A leucine on a loop of the target, a putative bacterial pre-16S rRNA nuclease, stands at the centre of this site, with other greasy side chains beside it, a short strand just beyond and helices nearby. The binder is a 75-residue miniprotein. All structures here are models, and every effect on binding is computed from them rather than measured.

Target: MRWLSIDHGTKKIGLAFSDELEILASPFEVWPQEEERTLDRLARLCREEGVQALCVGLPRHKDGAESATAPAARAFGESLAARTGLPLRFVNEHLSSAEAERLLRERGVKPEKRKLLLDAAAAAVILSELLEDRRAKGIAPAELD

Starting binder: MREIVKKILEGARPVNAEEVLEMARRNGMLVDQEFEEDGLYYYIITDFKTGKNYLLIYDPETDEAVAYEYELKKQ

Predicted complex (target, then binder):
Amino acid sequence: MRWLSIDHGTKKIGLAFSDELEILASPFEVWPQEEERTLDRLARLCREEGVQALCVGLPRHKDGAESATAPAARAFGESLAARTGLPLRFVNEHLSSAEAERLLRERGVKPEKRKLLLDAAAAAVILSELLEDRRAKGIAPAELD
Amino acid sequence: MREIVKKILEGARPVNAEEVLEMARRNGMLVDQEFEEDGLYYYIITDFKTGKNYLLIYDPETDEAVAYEYELKKQ
């Protein structure tokens, strides 16, 4: 499946794609969060890029409880799925934005590049986790589940 | 895209494709570009930890991959 992965935020969203063979997840872009305009723009992107499925991260606290921001991410994903008619999957996020930035810093990414890449990289990490789970379960790329 | 692959391969060094794939999947290496051409899948990858660049080429018919390490020269 060619997945579109979304790291939802109140000000920005991070985007990532998989190839159809689910070999790798690729960061794409970071867009401003403009509610309905962003949903319309995403629906067009899905058509143009041949997206077959949607993946949205759900933020969680360290104790496993759902973050206060998870309902907004869920609603955004459901609105996009309704507009596109595409299947939707949620992935629980165990890394905060601060933890994602720390990982990029530890990997030697320069501060300017970290800022530009953080949200798109987070979307790619979310998608990579989904793809690894699918591989571990023996789900073929052509199958939803 | 053929031109970028030709340029990469002119100075590239073969490396273990399975190791590159595992690193990219586990460490969240960034795929800068991806494309399909003539049934082969190409991935241009940056490892931010080491600063190294890779080209991974996957053949879905054989389930085999080859990988190369390369450097981009500034002009």
């Amino acid at each position: 499946m060619r997945w579109l992965s979304i790291d939802h935020g109140t000000k920005k969203i991070g985007l990532a794609f998989s190839d159809e063979l689910e070999i790798l997840a690729s960061p794409f872009e970071v867009w401003p969060q403009e509610e309905e305009r962003t949903l319309d723009r995403l629906a067009r992107l899905c058509r143009e890029e041949g997206v077959q499925a949607l993946c949205v991260g759900l933020p969680r606290h360290k104790d496993g409880a759902e973050s206060a921001t998870a309902p907004a991410a869920r609603a955004f994903g459901e609105s996009l799925a309704a507009r596109t008619g595409l299947p939707l999957r949620f992935v629980n996020e165990h890394l905060s934005s601060a933890e994602a930035e720390r990982l990029l810093r530890e990997r030697g990414v320069k501060p300017e590049k970290r800022k530009l890449l953080l949200d798109a990289a987070a979307a790619a990490v979310i998608l990579s986790e989904l793809l690894e789970d699918r591989r571990a379960k023996g789900i073929a790329p052509a199958e939803l589940d | 895209m053929r031109e970028i692959v030709k340029k990469i391969l002119e100075g590239a060094r073969p490396v273990n494709a399975e190791e590159v794939l595992e690193m990219a999947r586990r460490n969240g290496m960034l795929v800068d570009q991806e494309f399909e051409e003539d049934g082969l899948y190409y991935y241009i990858i940056t490892d931010f930890k080491t600063g190294k660049n890779y080209l991974l080429i996957y053949d879905p018919e054989t389930d085999e991959a080859v990988a190369y390490e390369y450097e981009l020269k500034k002009q």

At the start, the binder's L21, A24, V31 and Y43 gather around that leucine, target L24. Its Y41, Y58 and P60 cover target L21, its Y43 hydrogen-bonds to target D19, and its E34 forms a salt bridge with target R2. Each mutant is compared with the reference, the best design so far. Edits always refer to the binder, and target residues are labelled as such.

Following L56A, the binder is predicted to hold the target less tightly. L56, on the third strand, only grazes target L24, and the alanine mutant cannot be placed with confidence. The leucine may matter more for supporting the binder's own fold.

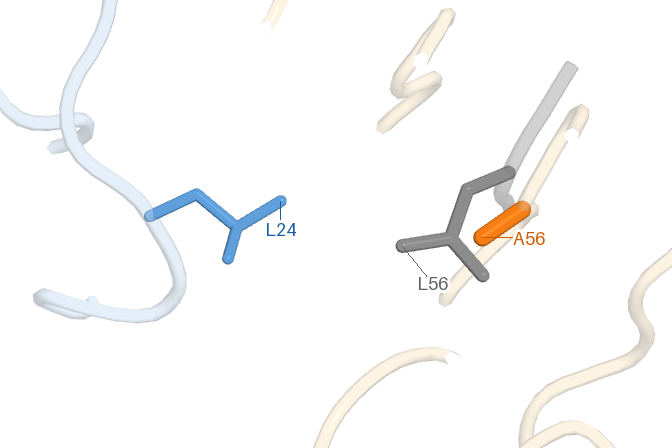
L56A near target L24, with the old side chain gray, the new one orange and target residues blue. Each close-up shows one of several predicted models, with close polar atoms joined by dashes; the discussion ignores those that don't recur across predictions.

For binding, E34Y with I45L and K49F presumably leaves the mutant on par with the reference. Tyrosine cannot keep the salt bridge from E34 to target R2, while I45 and K49 only brush target L24 and R107, respectively. The mutant's pose is uncertain, so contacts cannot explain the tie, and the starting design stays.

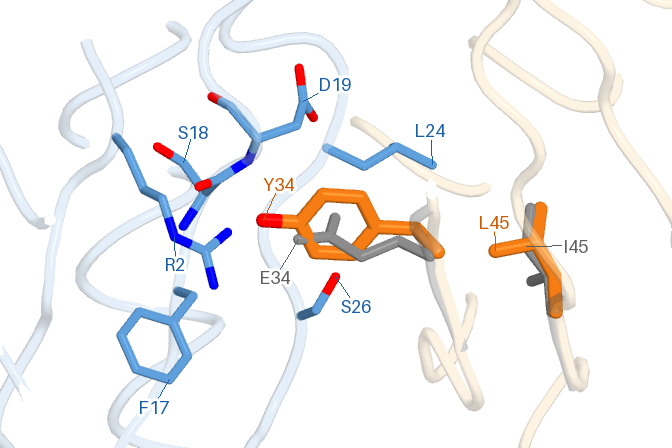
E34Y and I45L laid onto the earlier pose, near target R2, D19 and L24.

Carrying R25A, R26L and E34D, the binder is probably weaker than the reference. R25, on the second helix, hydrogen-bonds to the backbone of target I23 and lies against target R135, and alanine is too short to stand in for it. R26 has no steady contact, and aspartate shortens the reach toward target R2. With no reliable pose, the blame cannot be divided.

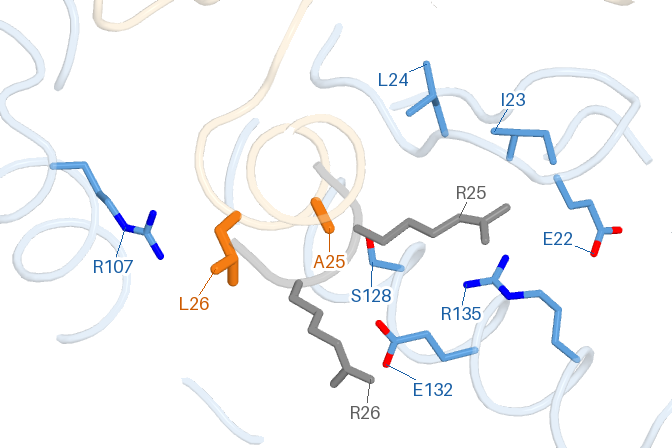
R25A and R26L, with target I23, S128 and R135.

If G28I, F48L and K49Y are tested together, the models say they should come out ahead. Where glycine made no steady contact, I28 packs against target P27, A121 and A124. In another loop, L48 keeps target V109 and adds L117, while Y49 lies against target L104, R107 and V109. The pose shifts, loosening helix contacts with target I23 and L24 but adding backbone hydrogen bonds to target S26 and S128. Burying more nonpolar surface plausibly helps, though no one edit can take the credit. This becomes the reference.

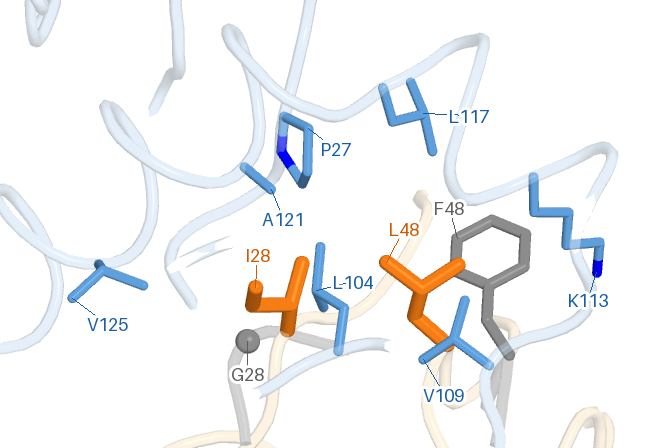
F48L and G28I, with the old binder laid onto the new pose, near target P27, L117 and A121.

Assessed alone, M29S is predicted to outperform the reference. M29, on the first strand, makes a backbone hydrogen bond to target S26, whereas serine only skims target A25, S26 and P27. R25 meanwhile regains its bond to the backbone of target I23. The contacts do not clearly explain the gain, though a small side chain may sit more easily here. S29 is carried forward.

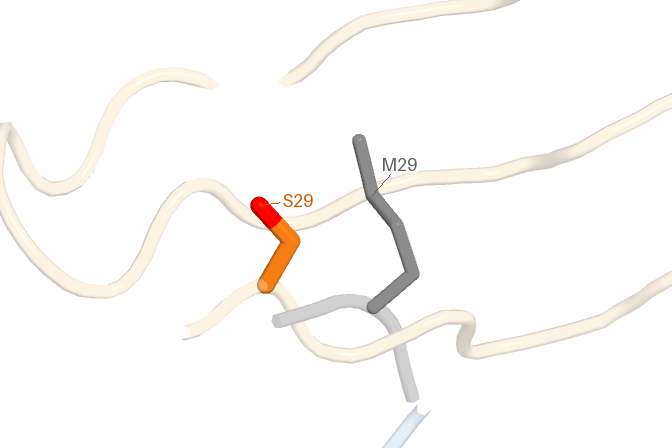
M29S, with no target residue close enough to be drawn.

The mutant with L30R, E34D and L48M is expected to bind worse. Little changes at the edited positions: residue 30 still grazes target S26 and P27, aspartate keeps the salt bridge to target R2 while leaving target D19, and methionine still meets target L117. Elsewhere, R25 comes off target R135 and N27 picks up target R107. No clear cause emerges.

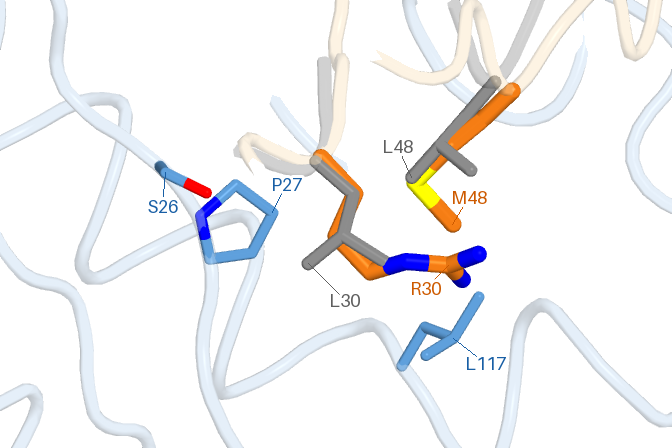
L48M and L30R, with the old binder laid onto the new pose, near target S26, P27 and L117.

Following S29T, predicted binding is far weaker. Threonine restores the backbone hydrogen bond to target S26, while R25 loses its bond to target I23. That is a large penalty for one methyl group. Since serine also beats methionine, I infer that this position has little tolerance for bulk.

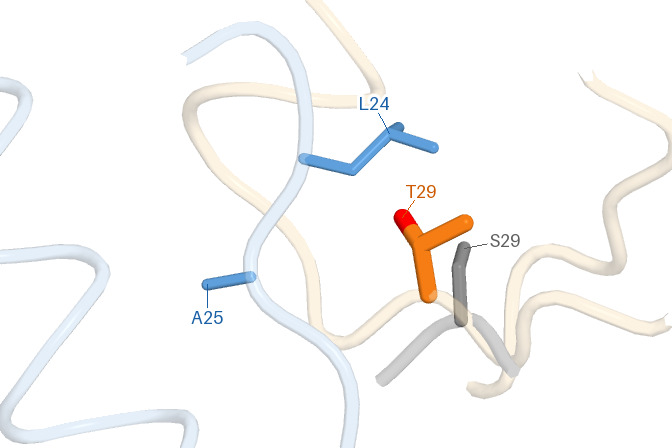
S29T beside target L24 and A25.

In binding terms, I45A presumably puts the mutant level with the reference. I45, on the second strand, now packs against target L24, and alanine gives that up. Other contacts rearrange, with the binder's L21 reaching target I23 and the R25 backbone bonding to target R135, while Y49 slips off target R107. Isoleucine seems to contribute little, but the reference stands.

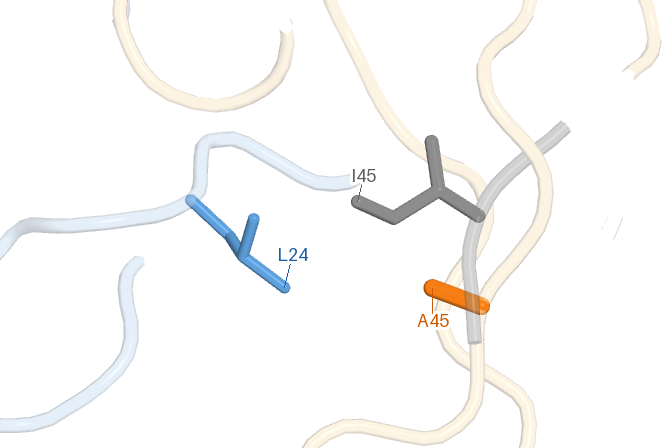
I45A near target L24.

Carrying I45F, the binder is probably stronger. Phenylalanine keeps the contact with target L24. The binder's L21 and R25 gain the same contacts as they do with alanine, and R25 again loses its bond to target I23, so those shifts are unlikely to explain the gain. More likely, a broad ring covers the leucine better than either smaller side chain. F45 joins the reference.

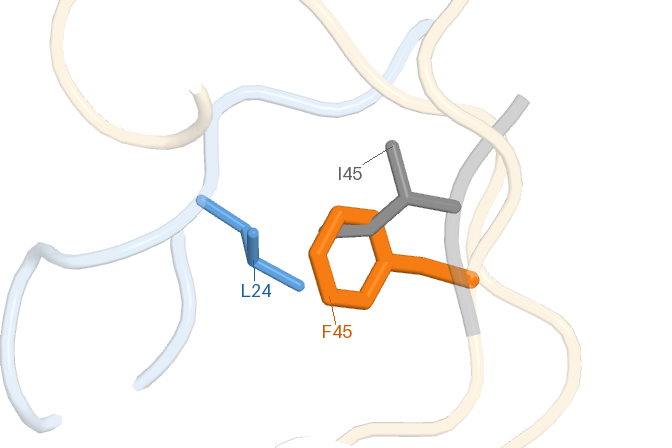
I45F near target L24.

If R25G, V31E and Y49F are tested together, they should fall far behind in predicted binding. Glycine removes the side chain lying against target R135 and may loosen the helix. Glutamate puts a charge where V31 meets target L24 and S26, and Y49, which rests on target R107, loses its hydroxyl. No trustworthy pose results, so these remain possibilities.

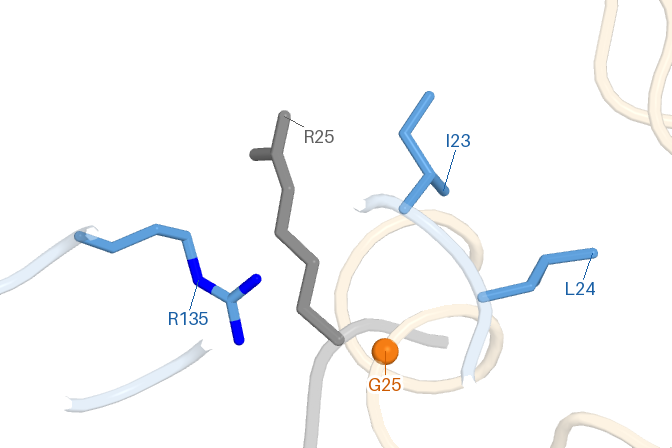
R25G laid onto the earlier pose, near target I23, L24 and R135.

Assessed as a set, N27Y, E34Q and Y41M are predicted to underperform by a wide margin. Y27 gains packing against target R107, but neutral Q34 drops the salt bridge to target R2. Methionine still touches target L21, although a flexible chain may cover it less well than a ring. Either sacrifice could contribute.

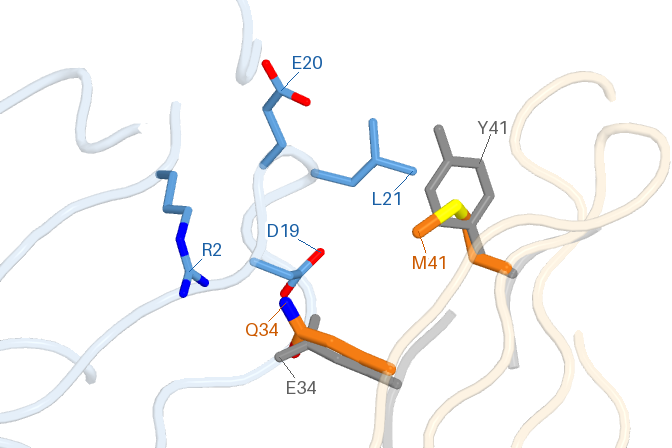
E34Q and Y41M, with target R2, D19 and L21.

The V31N mutant is expected to bind far worse. V31 packs against target L24 and S26 and bonds to the latter through its backbone, and the asparagine mutant has no dependable pose. Valine suits both a strand and a greasy neighbour, and in this sequence context a polar amide appears to be a poor substitute.

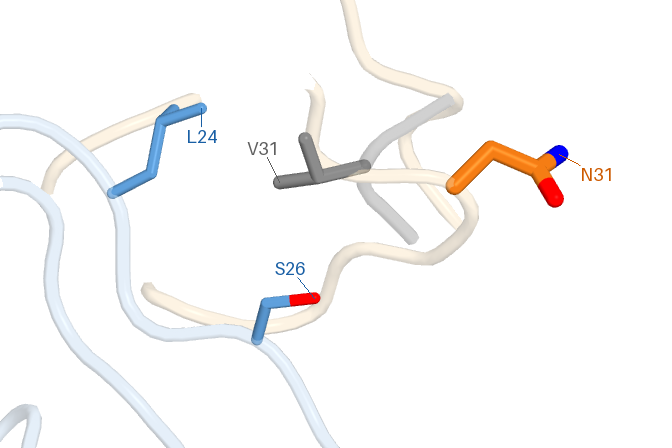
V31N laid onto the earlier pose, near target L24 and S26.

Following L30Y, T50E and G51W, the binder should, by prediction, grip much less tightly. L30 rests on target P27, while T50 and G51 just reach target R107. The mutant cannot be positioned reliably. New rings could crowd the interface, or replacing glycine could strain the binder's backbone.

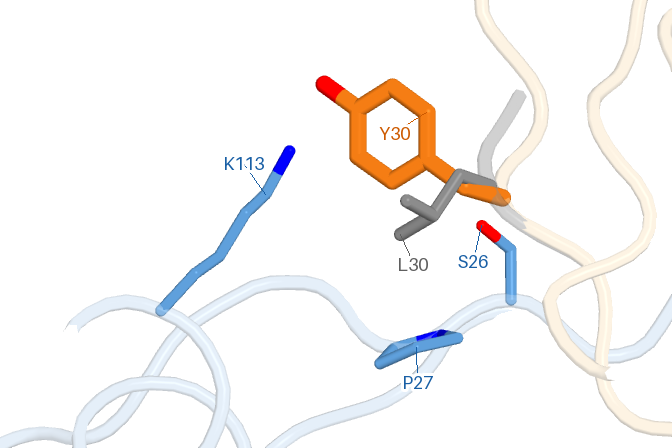
L30Y laid onto the earlier pose, near target S26, P27 and K113.

As for binding, L30H with E34Q and Y49R presumably makes the mutant inferior. Histidine loses the packing on target P27, and glutamine loses the salt bridge to target R2. R49 keeps a backbone hydrogen bond to target R107 and packs against target L103, but it brings positive charge near an arginine, which may add to the cost.

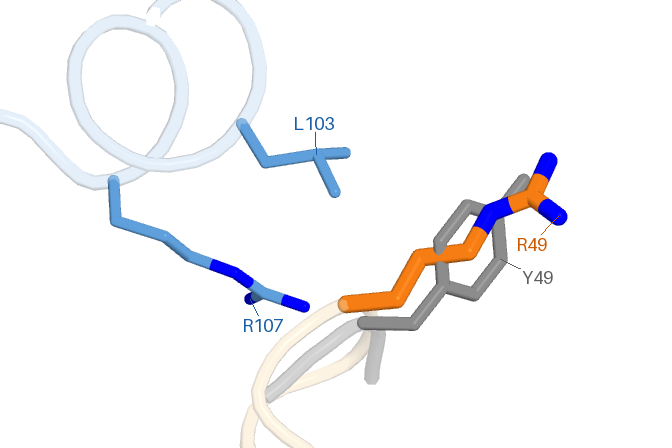
Y49R with target L103 and R107.

Carrying R25W, E34Q and Y41L, the binder is probably much weaker. Tryptophan packs against target I23 and R135 and removes a like-charge pairing, but the backbone hydrogen bond to target R135 goes. Q34 has no steady contact, L41 still touches target L21, and Y58 comes off target I23. Thinner aromatic cover over this loop is one possible cause.

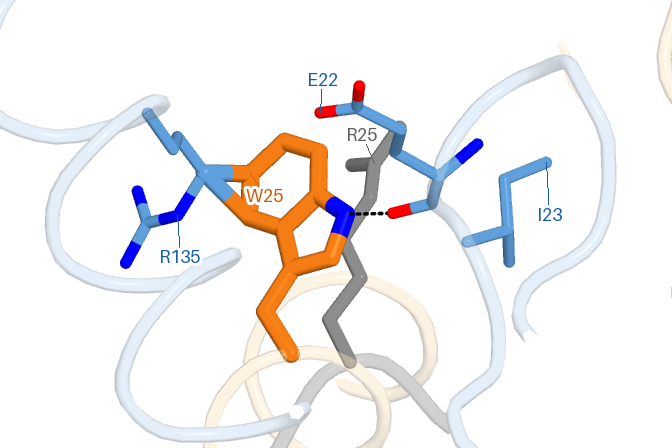
R25W with target E22, I23 and R135.

If I28M, L30V and Y41V are tested, the mutant is predicted to trail far behind. Methionine adds target A121 to the contacts I28 has with target A124 and V125. The shorter V30 loses target P27, however, and V41 offers target L21 much less surface. V31 also stops packing on target S26, and the E34 salt bridge breaks. Trimming these strand side chains may unsettle the whole face.

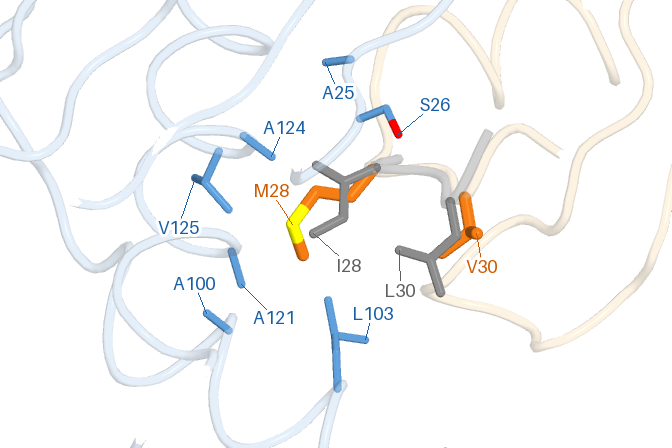
I28M and L30V, with target S26, A121, A124 and V125.

Assessed together, V31N, Q33G and E34D are predicted to outperform the reference. N31 still packs against target L24 but loses target S26, and position 33 has no steady contact before or after. D34 gives up the salt bridge and only brushes target D19, perhaps easing repulsion between the acids. These contacts do not explain the gain. Since V31N alone fares so badly, its effect evidently depends on its neighbours. All three edits are carried forward.

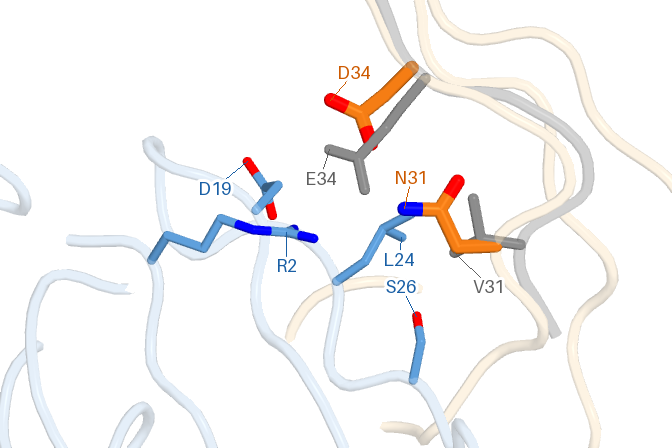
V31N and E34D, with target R2, D19, L24 and S26.

The mutant with A24V, Y49W and P60L is expected to bind far worse. V24 packs against target L24, and W49 adds target R107 to the tyrosine's contact with target L103. But L60 loses the proline's hold on target L21, Y58 leaves target I23, and the backbone hydrogen bond between S29 and target A25 disappears. Extra bulk may be prying the surfaces apart.

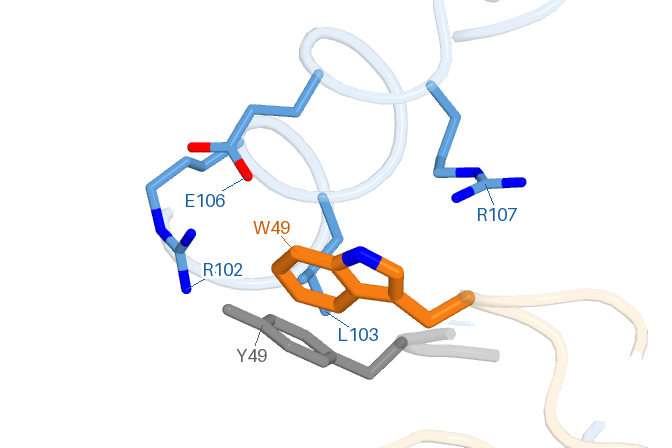
Y49W with target L103, E106 and R107.

Following R26K, the binder is predicted to hold about as tightly as before. Both residues bond to target S128 through the backbone and both are positive, so a tie is unsurprising. R26 stays.

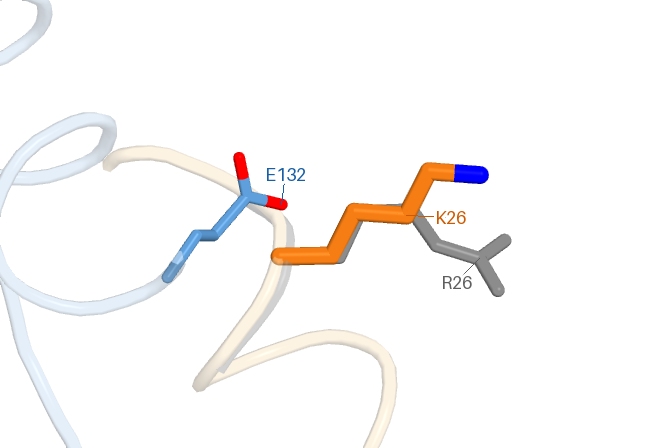
R26K near target E132.

The best design overall is therefore the one completed by V31N, Q33G and E34D, which also carries G28I, M29S, I45F, F48L and K49Y. It has a confidently modelled interface and is predicted to bind far better than the start.

Final binder: MREIVKKILEGARPVNAEEVLEMARRNISLNDGDFEEDGLYYYIFTDLYTGKNYLLIYDPETDEAVAYEYELKKQ

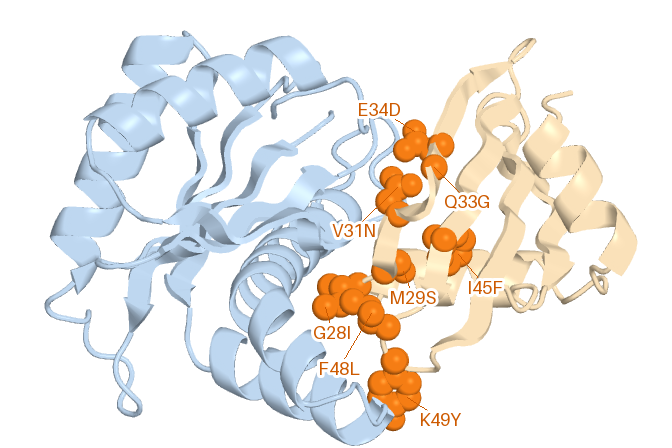
The final complex, with the target pale blue, the binder pale orange and side chains that differ from the start as orange spheres.

The predictions favor broad, largely aromatic cover for the target's L21, I23 and L24. The binder supplies it with Y41, Y43, F45, Y58 and P60, with Y43 also hydrogen-bonding to target D19. They favor a small serine at 29, whose backbone pairs with target A25. The preferred design also has nonpolar side chains at 28, against target A121, A124 and V125, and at 30 and 48, against target P27, with Y49 on target L103. Position 26 takes arginine or lysine, and the salt bridge to target R2 is dispensable in the final context.

The changes to avoid are threonine at 29, alanine at 56, and asparagine at 31 without its accompanying edits. Mutants replacing R25, L30, Y41 or P60 also fare worse in the models, but always alongside other edits, so the case for keeping each is less certain.